Side-chain replacements in an antibody Fv against a Parabacteroides DUF3876 protein

A loop glutamine, flanked by an isoleucine and a glycine, marked the binding site on the target, a DUF3876 domain-containing protein from Parabacteroides. All structures and binding changes described here are computational predictions, not observations.

Target sequence: MNKIIITSILLSYCFLFLYDCKKQTDTSSIDYICGNWISIQGRPRISILSTESGYIAIVHHITVNREKYPIIYPILQTQYGTYIQAEGRIFISYSKKDSTLFLSPGGTYIREEYK

Starting Fv: VH: QVQLTESGPGLVAPSQSLSITCTVSGFSRTSYNDHWVRQPPGKGLEWLVVIVYNGRAFYNSALKSRLSISKDNSKSQVFLKMNSLQTDDTAMYYCAREAAMDYWGQGTTLTVSS VL: DIELTQSPATLSVTPGDSVSLSCRASQSISDYLHWYQQKSHESPRLLIKYASTLESGIPSRFSGSGSGTDFTLSINSVETEDFGMYFCQQVFGNTFTFGGGTKLEIK

Here is the predicted structure of the unmutated complex.
């Protein structure tokens, strides 16, 4: 009984939040963070892309032998924030004023192409 | 082999400008960031600035109005300029590679004195 | 900018002692903290990256721990070559401030 009621309530909240997110988080809502980003901390470059399934982040790892080792992670948009779903959650915020992307954890990123 | 070497004027009068150069070798100029750090005599380390390999810079907020950084990749050089020098700008000035500063120069001493 | 407070300012020990040096950040910096050693008349040397990762070539008697605001550098069985200054550095934001340092000296 409680299990079914809890499941129904969670599904209802998820549906309501998905509906609200759909209205407030149109597919273009974070298009402005798409592109190639470089770390000022010296961490690997990242690329943020829009796909049919949503947004992804590509982390461009390079081994000590200079071999490229990219890893792809989904980006999730929720009422609690936007994050890269890696081993843990890496929250993303963007500063229009500074044209910087801030990852928590991860630090500050700037666009690779400097205008 | 990674090497960084600072060079500067040694002695400068108050209110004048500092210009110091870091000459680097042994690593890609288009994949690594460059930093400047100073150390007053008998005191700790003070981070000054980073220039990212694409040319964008981020500065120590207390010194931002007096600092500028630039680089010339064809000469493998990084340039630090500091205006309005005061006697408390007397320090050893280091350049270093990356935020995890795995390689440092030997440092160059700046004395600001009348 | 994020401030780092190192304590104690000076630590006097006998070779063979095990010691811990503290670094505290003014806000959470996750594990975005590095540790450096500086001997007299030398450039700083990187010891520990990202709170706990030992840099290649650094003796295993050095270790780092902590996350958030409270960080520790530990030296198990101090050797005579370990005396000098120790600095922490935060690399969390877009500035990379250092702590004030801890002097490790012979008792």
């Amino acid at each position: 009984m409680n299990k079914i009621i809890i499941t129904s309530i969670l599904l209802s909240y998820c549906f309501l939040f998905l509906y609200d997110c759909k209205k407030q988080t149109d597919t273009s809502s974070i298009d402005y963070i798409c592109g190639n980003w470089i770390s000022i901390q010296g961490r690997p470059r990242i690329s943020i892309l829009s796909t049919e399934s949503g947004y992804i982040a590509i982390v461009h790892h390079i081994t000590v032998n200079r071999e490229k080792y990219p890893i792809i992670y989904p980006i999730l948009q929720t009422q609690y924030g936007t994050y890269i779903q890696a081993e843990g959650r890496i929250f993303i915020s963007y500063s229009k004023k500074d044209s910087t992307l801030f990852l928590s954890p991860g630090g500050t990123y700037i666009r690779e192409e400097y205008k | 082999q990674v090497q960084l070497t600072e060079s500067g004027p040694g002695l400068v009068a108050p209110s004048q400008s500092l210009s110091i150069t870091c000459t680097v070798s042994g690593f890609s100029r288009t994949s690594y960031n460059d930093h400047w750090v100073r150390q007053p005599p008998g005191k700790g380390l003070e981070w000054l600035v980073v220039i990212v390999y694409n040319g964008r810079a981020f500065y120590n907020s207390a010194l931002k109005s007096r600092l500028s950084i630039s680089k010339d990749n064809s000469k493998s050089q990084v340039f630090l300029k500091m205006n309005s020098l005061q006697t408390d700008d007397t320090a050893m000035y280091y350049c270093a590679r990356e935020a995890a500063m795995d390689y440092w120069g030997q440092g160059t001493t700046l004395t600001v004195s009348s | 900018d994020i401030e780092l407070t190192q304590s104690p300012a000076t630590l006097s020990v006998t070779p063979g002692d095990s010691v811990s040096l503290s670094c505290r950040a003014s806000q959470s910096i996750s594990d975005y903290l590095h540790w450096y050693q500086q001997k007299s008349h030398e450039s700083p040397r990187l010891l520990i990256k990202y709170a706990s990762t030992l840099e290649s070539g650094i003796p295993s008697r050095f270790s780092g721990s902590g996350s958030g605001t409270d960080f520790t550098l530990s030296i198990n069985s101090v050797e005579t070559e370990d005396f000098g200054m120790y600095f922490c550095q935060q690399v969390f934001g877009n500035t990379f401030t250092f702590g004030g340092g801890t002097k490790l000296e012979i008792k």

Binder residues carry the prefix H: (heavy chain) or L: (light chain) and are numbered sequentially along each chain; target residues have no prefix. Initially, CDR-H2 lay across target Ile38, Ile40 and Ile110, while the light chain met Gln41 and Arg43. Each step was made on, and compared with, the best design so far, called the template.

The form carrying H:Tyr53Val and H:Phe58Asn was predicted to grip the target far less tightly. In CDR-H2, H:Tyr53 had rested on Ile38, and H:Phe58 on Ile40, Thr100 and Ile110. No reliable pose emerged, although losing both rings plausibly left this greasy surface poorly covered. The starting design remained the template.

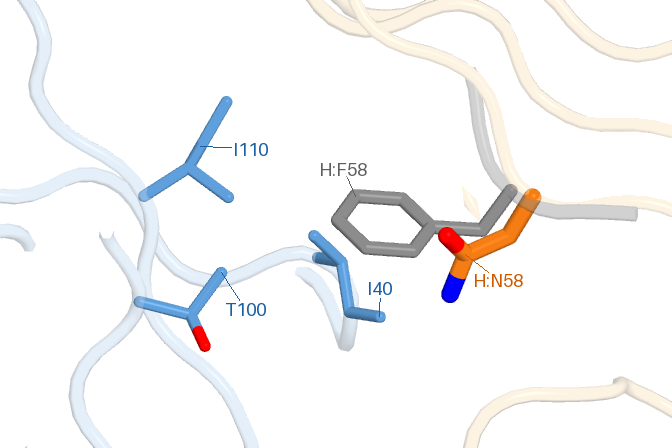
H:Phe58Asn beside Ile40, Thr100 and Ile110, with the old side chain gray, the new one orange and target residues blue. The close-ups each come from a single predicted structure, whose polar contacts are dashed; the text counts only contacts that most of the models share.

Together, H:Val52Ile, H:Asn54Leu and L:Phe96Ser seemed, in the model, to hurt binding severely. H:Val52 had contacted Ile38, Ile40 and Ile110, H:Asn54 had hydrogen-bonded to the Arg111 backbone, and L:Phe96 in CDR-L3 had covered Ile40 and Gln41. Leucine cannot form that bond and serine offers little packing surface, but the variant's placement was too uncertain to identify a cause. It was discarded.

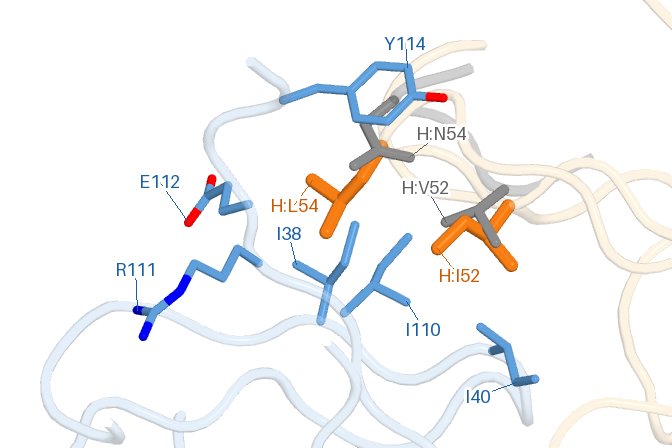
H:Val52Ile and H:Asn54Leu, laid onto the earlier pose, near Ile38, Ile40, Ile110 and Arg111.

Following H:Asn33Phe and L:Val91Ile, the complex was predicted to be more stable. In CDR-H1, position 33 exchanged hydrogen bonds to the Ser39 and Ile40 backbone for packing against Ile38 and Ile40. L:Ile91 kept its backbone bond to Gln41 and now also packed against it. Elsewhere, L:Asp31 gained a salt bridge to Arg43, while a few packing contacts lapsed. The larger nonpolar side chains may have filled the interface better, and both entered the template.

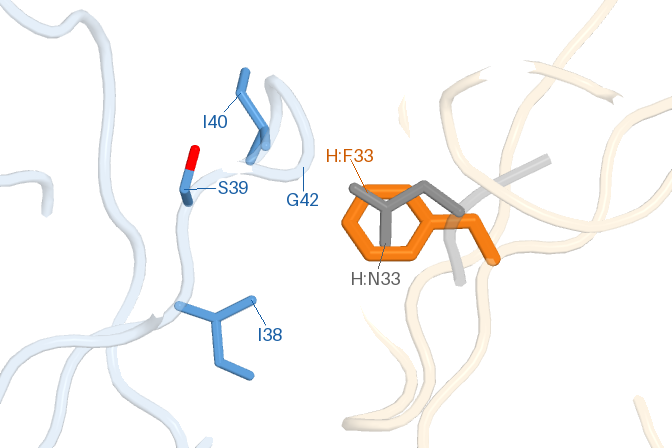
H:Asn33Phe beside Ile38, Ser39, Ile40 and Gly42.

With H:Phe33Tyr and L:Tyr32Phe, predicted affinity decreased. H:Tyr33 hydrogen-bonded to the Ser39 and Gly42 backbone but left Ile38. In CDR-L1, L:Phe32 still lay against Gln41, Arg43 and Gly106 and reached Gly107, but lacked the tyrosine's bonds to Arg43 and the Gly106 backbone. These opposing changes did not clearly explain the loss, and the pair was set aside.

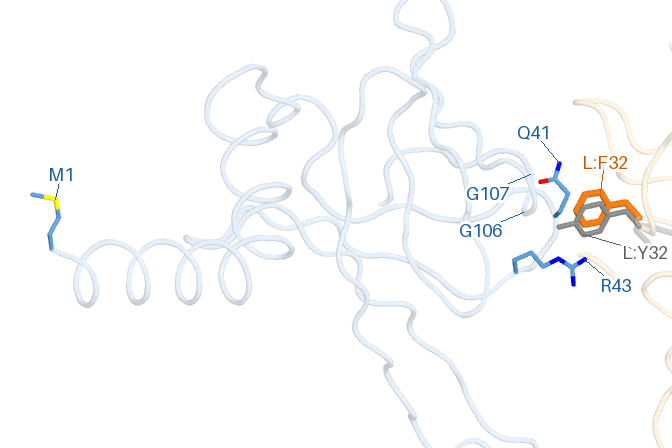
L:Tyr32Phe beside Gln41, Arg43, Gly106 and Gly107.

The variant combining L:Tyr32Phe, L:Phe92Gly and L:Asn94Thr showed improved binding in the model. L:Phe32 again kept its packing without the hydrogen bonds, so those bonds appeared dispensable here. In CDR-L3, L:Gly92 lost a backbone bond to Gln41 and only grazed it, whereas L:Thr94 settled against Ile40, which the asparagine had hardly reached. Threonine's methyl group suits such a neighbor, but no replacement could be credited individually. All three were carried forward.

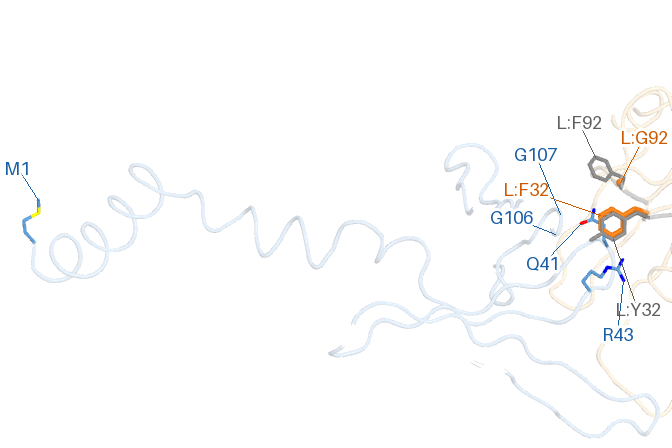
L:Tyr32Phe and L:Phe92Gly near Gln41, Arg43, Gly106 and Gly107.

The H:Tyr53Phe form was predicted to hold the target less tightly. Both rings packed on Ile38, so the contacts did not explain the difference. The hydroxyl may suit this position's polar surroundings, and the template kept tyrosine.

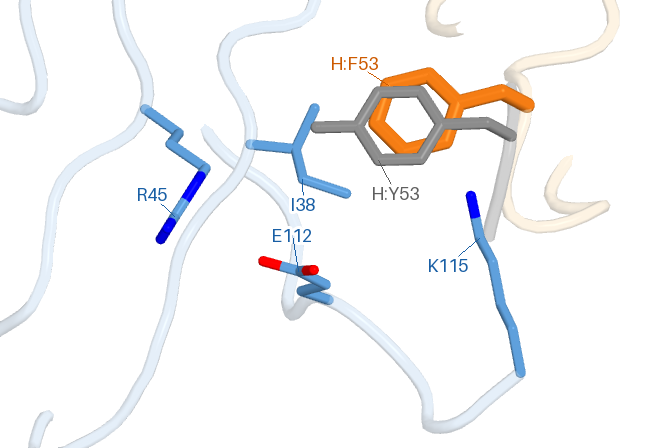
H:Tyr53Phe near Ile38, Arg45, Glu112 and Lys115.

The combination of H:Tyr53Leu, H:Arg56Leu and L:Phe32Tyr appeared to damage predicted binding greatly. H:Arg56 in CDR-H2 had hydrogen-bonded to the Asp98 and Ser99 backbone while lying along Ile110 and Tyr114; leucine retained only Ile110. H:Leu53 reached Ile38 and Tyr114, and L:Tyr32 regained its Gly106 bond, but H:Asn54 and L:Thr94 lost packing. The missing arginine bonds were a plausible, though unisolated, cause. The template was unchanged.

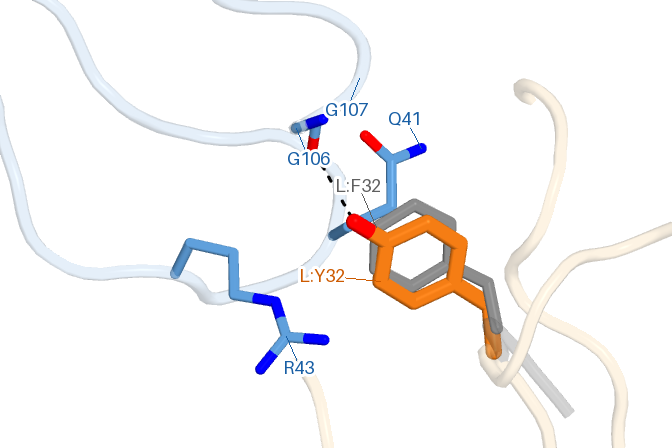
L:Phe32Tyr beside Gln41, Arg43, Gly106 and Gly107.

After H:Tyr53Phe and L:Phe96Leu, the modelled complex was less stable. H:Phe53 stayed on Ile38, while L:Leu96 lost the ring's slight contact with Ile40. H:Asn54 also left Ile38, and L:Gly93 lost its backbone bond to Gln41. Since H:Tyr53Phe was unfavorable alone, the leucine's contribution was unclear. Neither was kept.

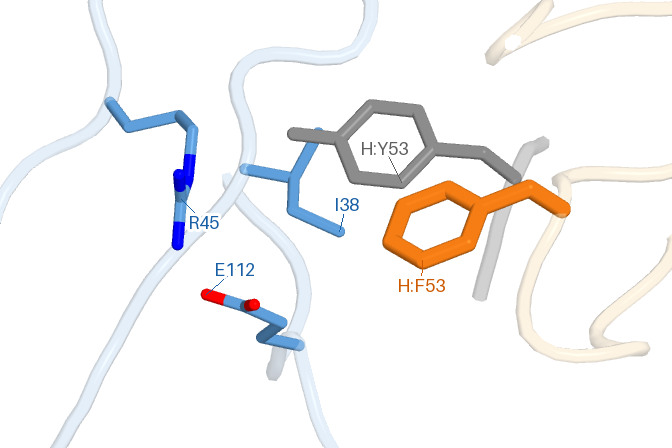
H:Tyr53Phe near Ile38, Arg45 and Glu112.

The H:Asp102Glu variant's predicted affinity increased. Neither acid at this CDR-H3 position made lasting contact with the target, although L:Phe96 now packed against Ile40. The longer side chain may have acted indirectly, by adjusting the loop or the pairing of the two chains. This variant became the template.

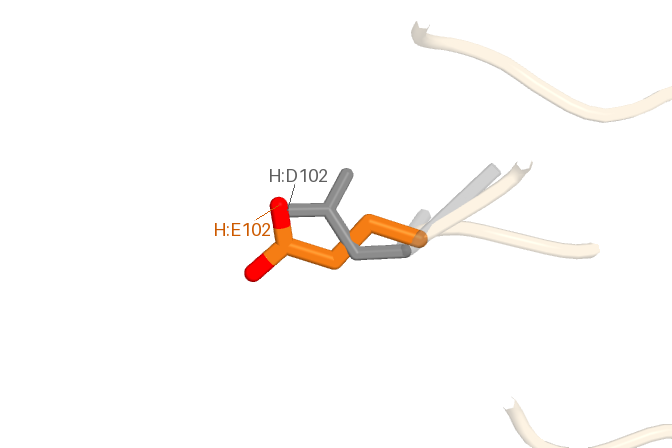
H:Asp102Glu, with no target residue close enough to be drawn.

The variant with L:Phe32Gln and L:Phe96Val showed greatly reduced binding in the model. L:Gln32 kept Gln41 and bonded to the Gly106 backbone, but gave up packing on Arg43, Gly106 and Gly107. L:Val96 fell short of Ile40, and H:Arg56 lost its Ser99 bond. New packing by H:Phe33 and L:Ile91 apparently could not make up for two broad rings, so both phenylalanines stayed.

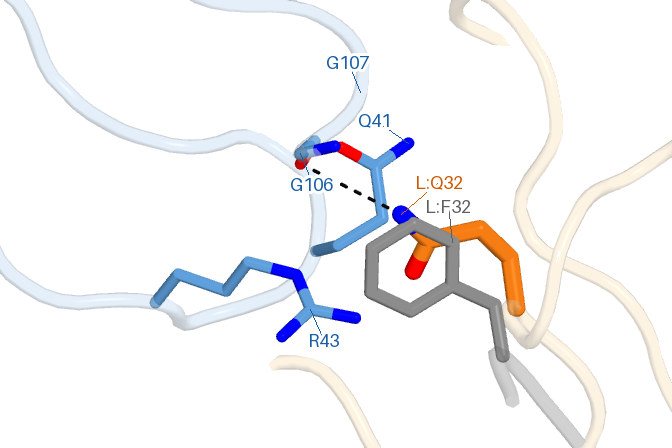
L:Phe32Gln beside Gln41, Arg43, Gly106 and Gly107.

The form bearing H:Arg56Phe and L:Phe32Gly was expected to grip the target much less tightly. H:Phe56 touched only Ile110 and could not donate hydrogen bonds to Asp98 or Ser99. L:Gly32, lacking a side chain, merely brushed Arg43. Both chains thus lost contacts, which probably outweighed new packing of L:Thr94 on Thr108. The variant was dropped.

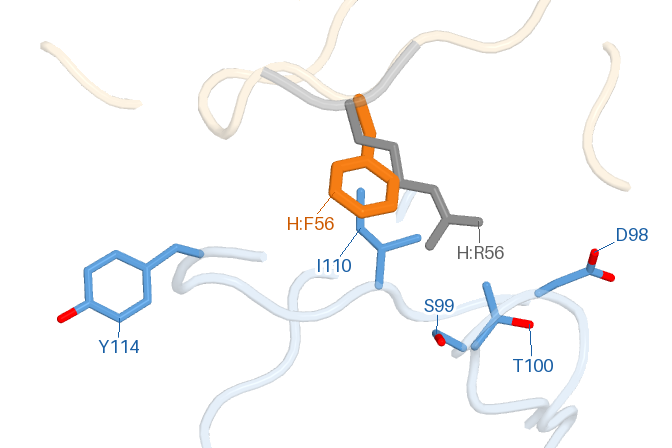
H:Arg56Phe near Asp98, Ser99, Thr100, Ile110 and Tyr114.

Jointly, H:Ser31Asp and H:Phe33Tyr seemed to help predicted binding. H:Tyr33 kept the packing on Ile40, extended it to Ser39 and Gly42, and hydrogen-bonded to the Ser39 backbone. Nearby in CDR-H1, H:Asp31 just reached Arg66, where serine had made no steady contact and a negative charge could be favorable. H:Phe33Tyr had earlier belonged to an unfavorable pair, so either its effect depended on context or its partners drove the outcomes. Both replacements joined the template.

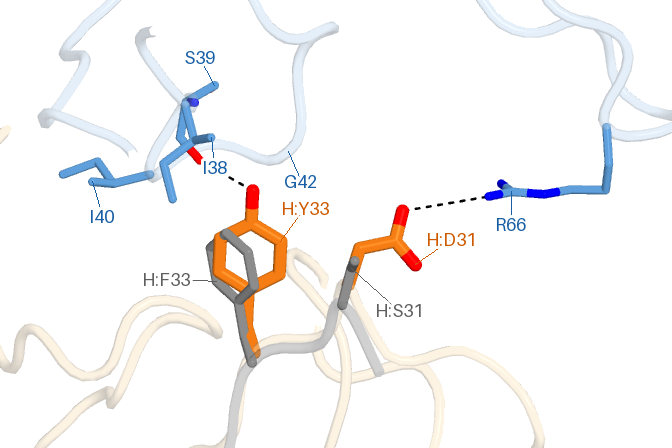
H:Phe33Tyr and H:Ser31Asp near Ile38, Ser39, Ile40, Gly42 and Arg66.

Following L:Gly93Phe, the complex was predicted to be about equally stable. The bond to Gln41 survived, consistent with its coming from the binder's backbone. The ring added contact with Phe102 without evident benefit, and glycine was retained.

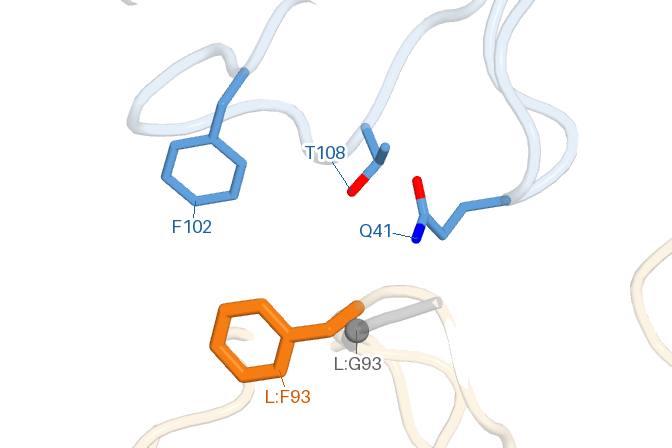
L:Gly93Phe near Gln41, Phe102 and Thr108.

With H:Arg56Val, computed affinity decreased sharply. Valine still packed on Ile110 and Tyr114 but made no bonds to the Asp98 and Ser99 backbone. This single replacement suggested that arginine's long reach and hydrogen-bond donors mattered beyond its packing, in agreement with the leucine and phenylalanine variants. Arginine remained.

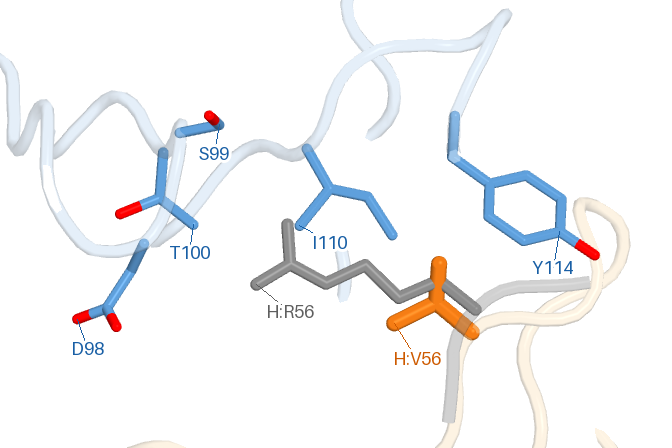
H:Arg56Val near Asp98, Ser99, Thr100, Ile110 and Tyr114.

The variant with L:Asp31Arg and L:Phe96Tyr showed essentially unchanged binding in the model. L:Arg31 lost the salt bridge to Arg43, whereas L:Tyr96 added a bond to the Ile40 backbone and packing on Gln41. Packing also shifted around H:Val52, H:Phe58 and L:Phe32. Gain and loss may have cancelled, or both may have been small. The template was retained.

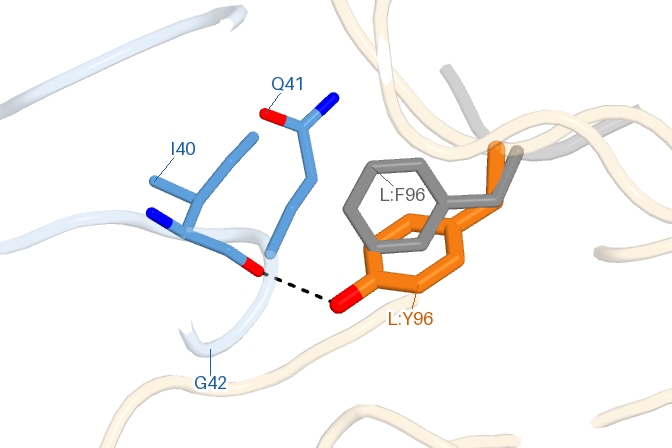
L:Phe96Tyr beside Ile40, Gln41 and Gly42, with the old binder laid onto the new pose.

The best design was therefore the template established by H:Ser31Asp and H:Phe33Tyr. Relative to the start, it carried H:Ser31Asp, H:Asn33Tyr, H:Asp102Glu, L:Tyr32Phe, L:Val91Ile, L:Phe92Gly and L:Asn94Thr. It was predicted to bind far better, with a confidently modelled interface.

Final Fv: VH: QVQLTESGPGLVAPSQSLSITCTVSGFSRTDYYDHWVRQPPGKGLEWLVVIVYNGRAFYNSALKSRLSISKDNSKSQVFLKMNSLQTDDTAMYYCAREAAMEYWGQGTTLTVSS VL: DIELTQSPATLSVTPGDSVSLSCRASQSISDFLHWYQQKSHESPRLLIKYASTLESGIPSRFSGSGSGTDFTLSINSVETEDFGMYFCQQIGGTTFTFGGGTKLEIK

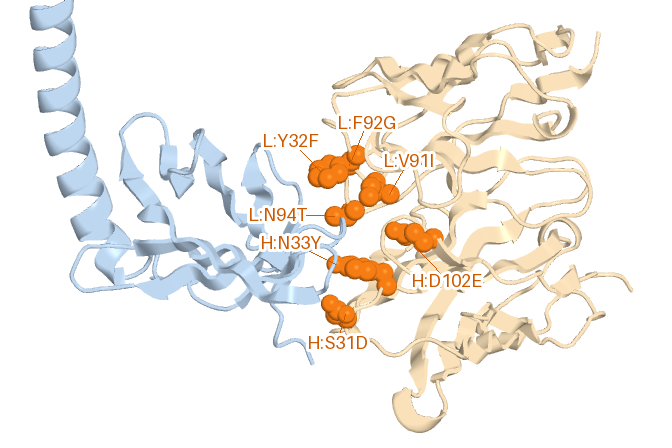
The final complex, with the target pale blue, the binder pale orange and side chains that differ from the start as orange spheres.

Overall, the predictions favored covering Ile38, Ile40 and Ile110 while hydrogen-bonding to the adjacent target backbone. The clearest preferences, each tested singly, were arginine at H:56, reaching Asp98 and Ser99, tyrosine over phenylalanine at H:53, and glutamate over aspartate at H:102, away from the target. Combined replacements supported aromatic rings at H:33, H:58, L:32 and L:96, with isoleucine at L:91 against Gln41 and threonine at L:94 against Ile40. H:Val52 and H:Asn54 were changed only in an unfavorable combination, and aspartates faced Arg43 and Arg66 without being shown to be essential. The predictions argued against nonpolar residues at H:56 and against shrinking the rings at H:58, L:32 or L:96, while added bulk at L:93 offered no advantage.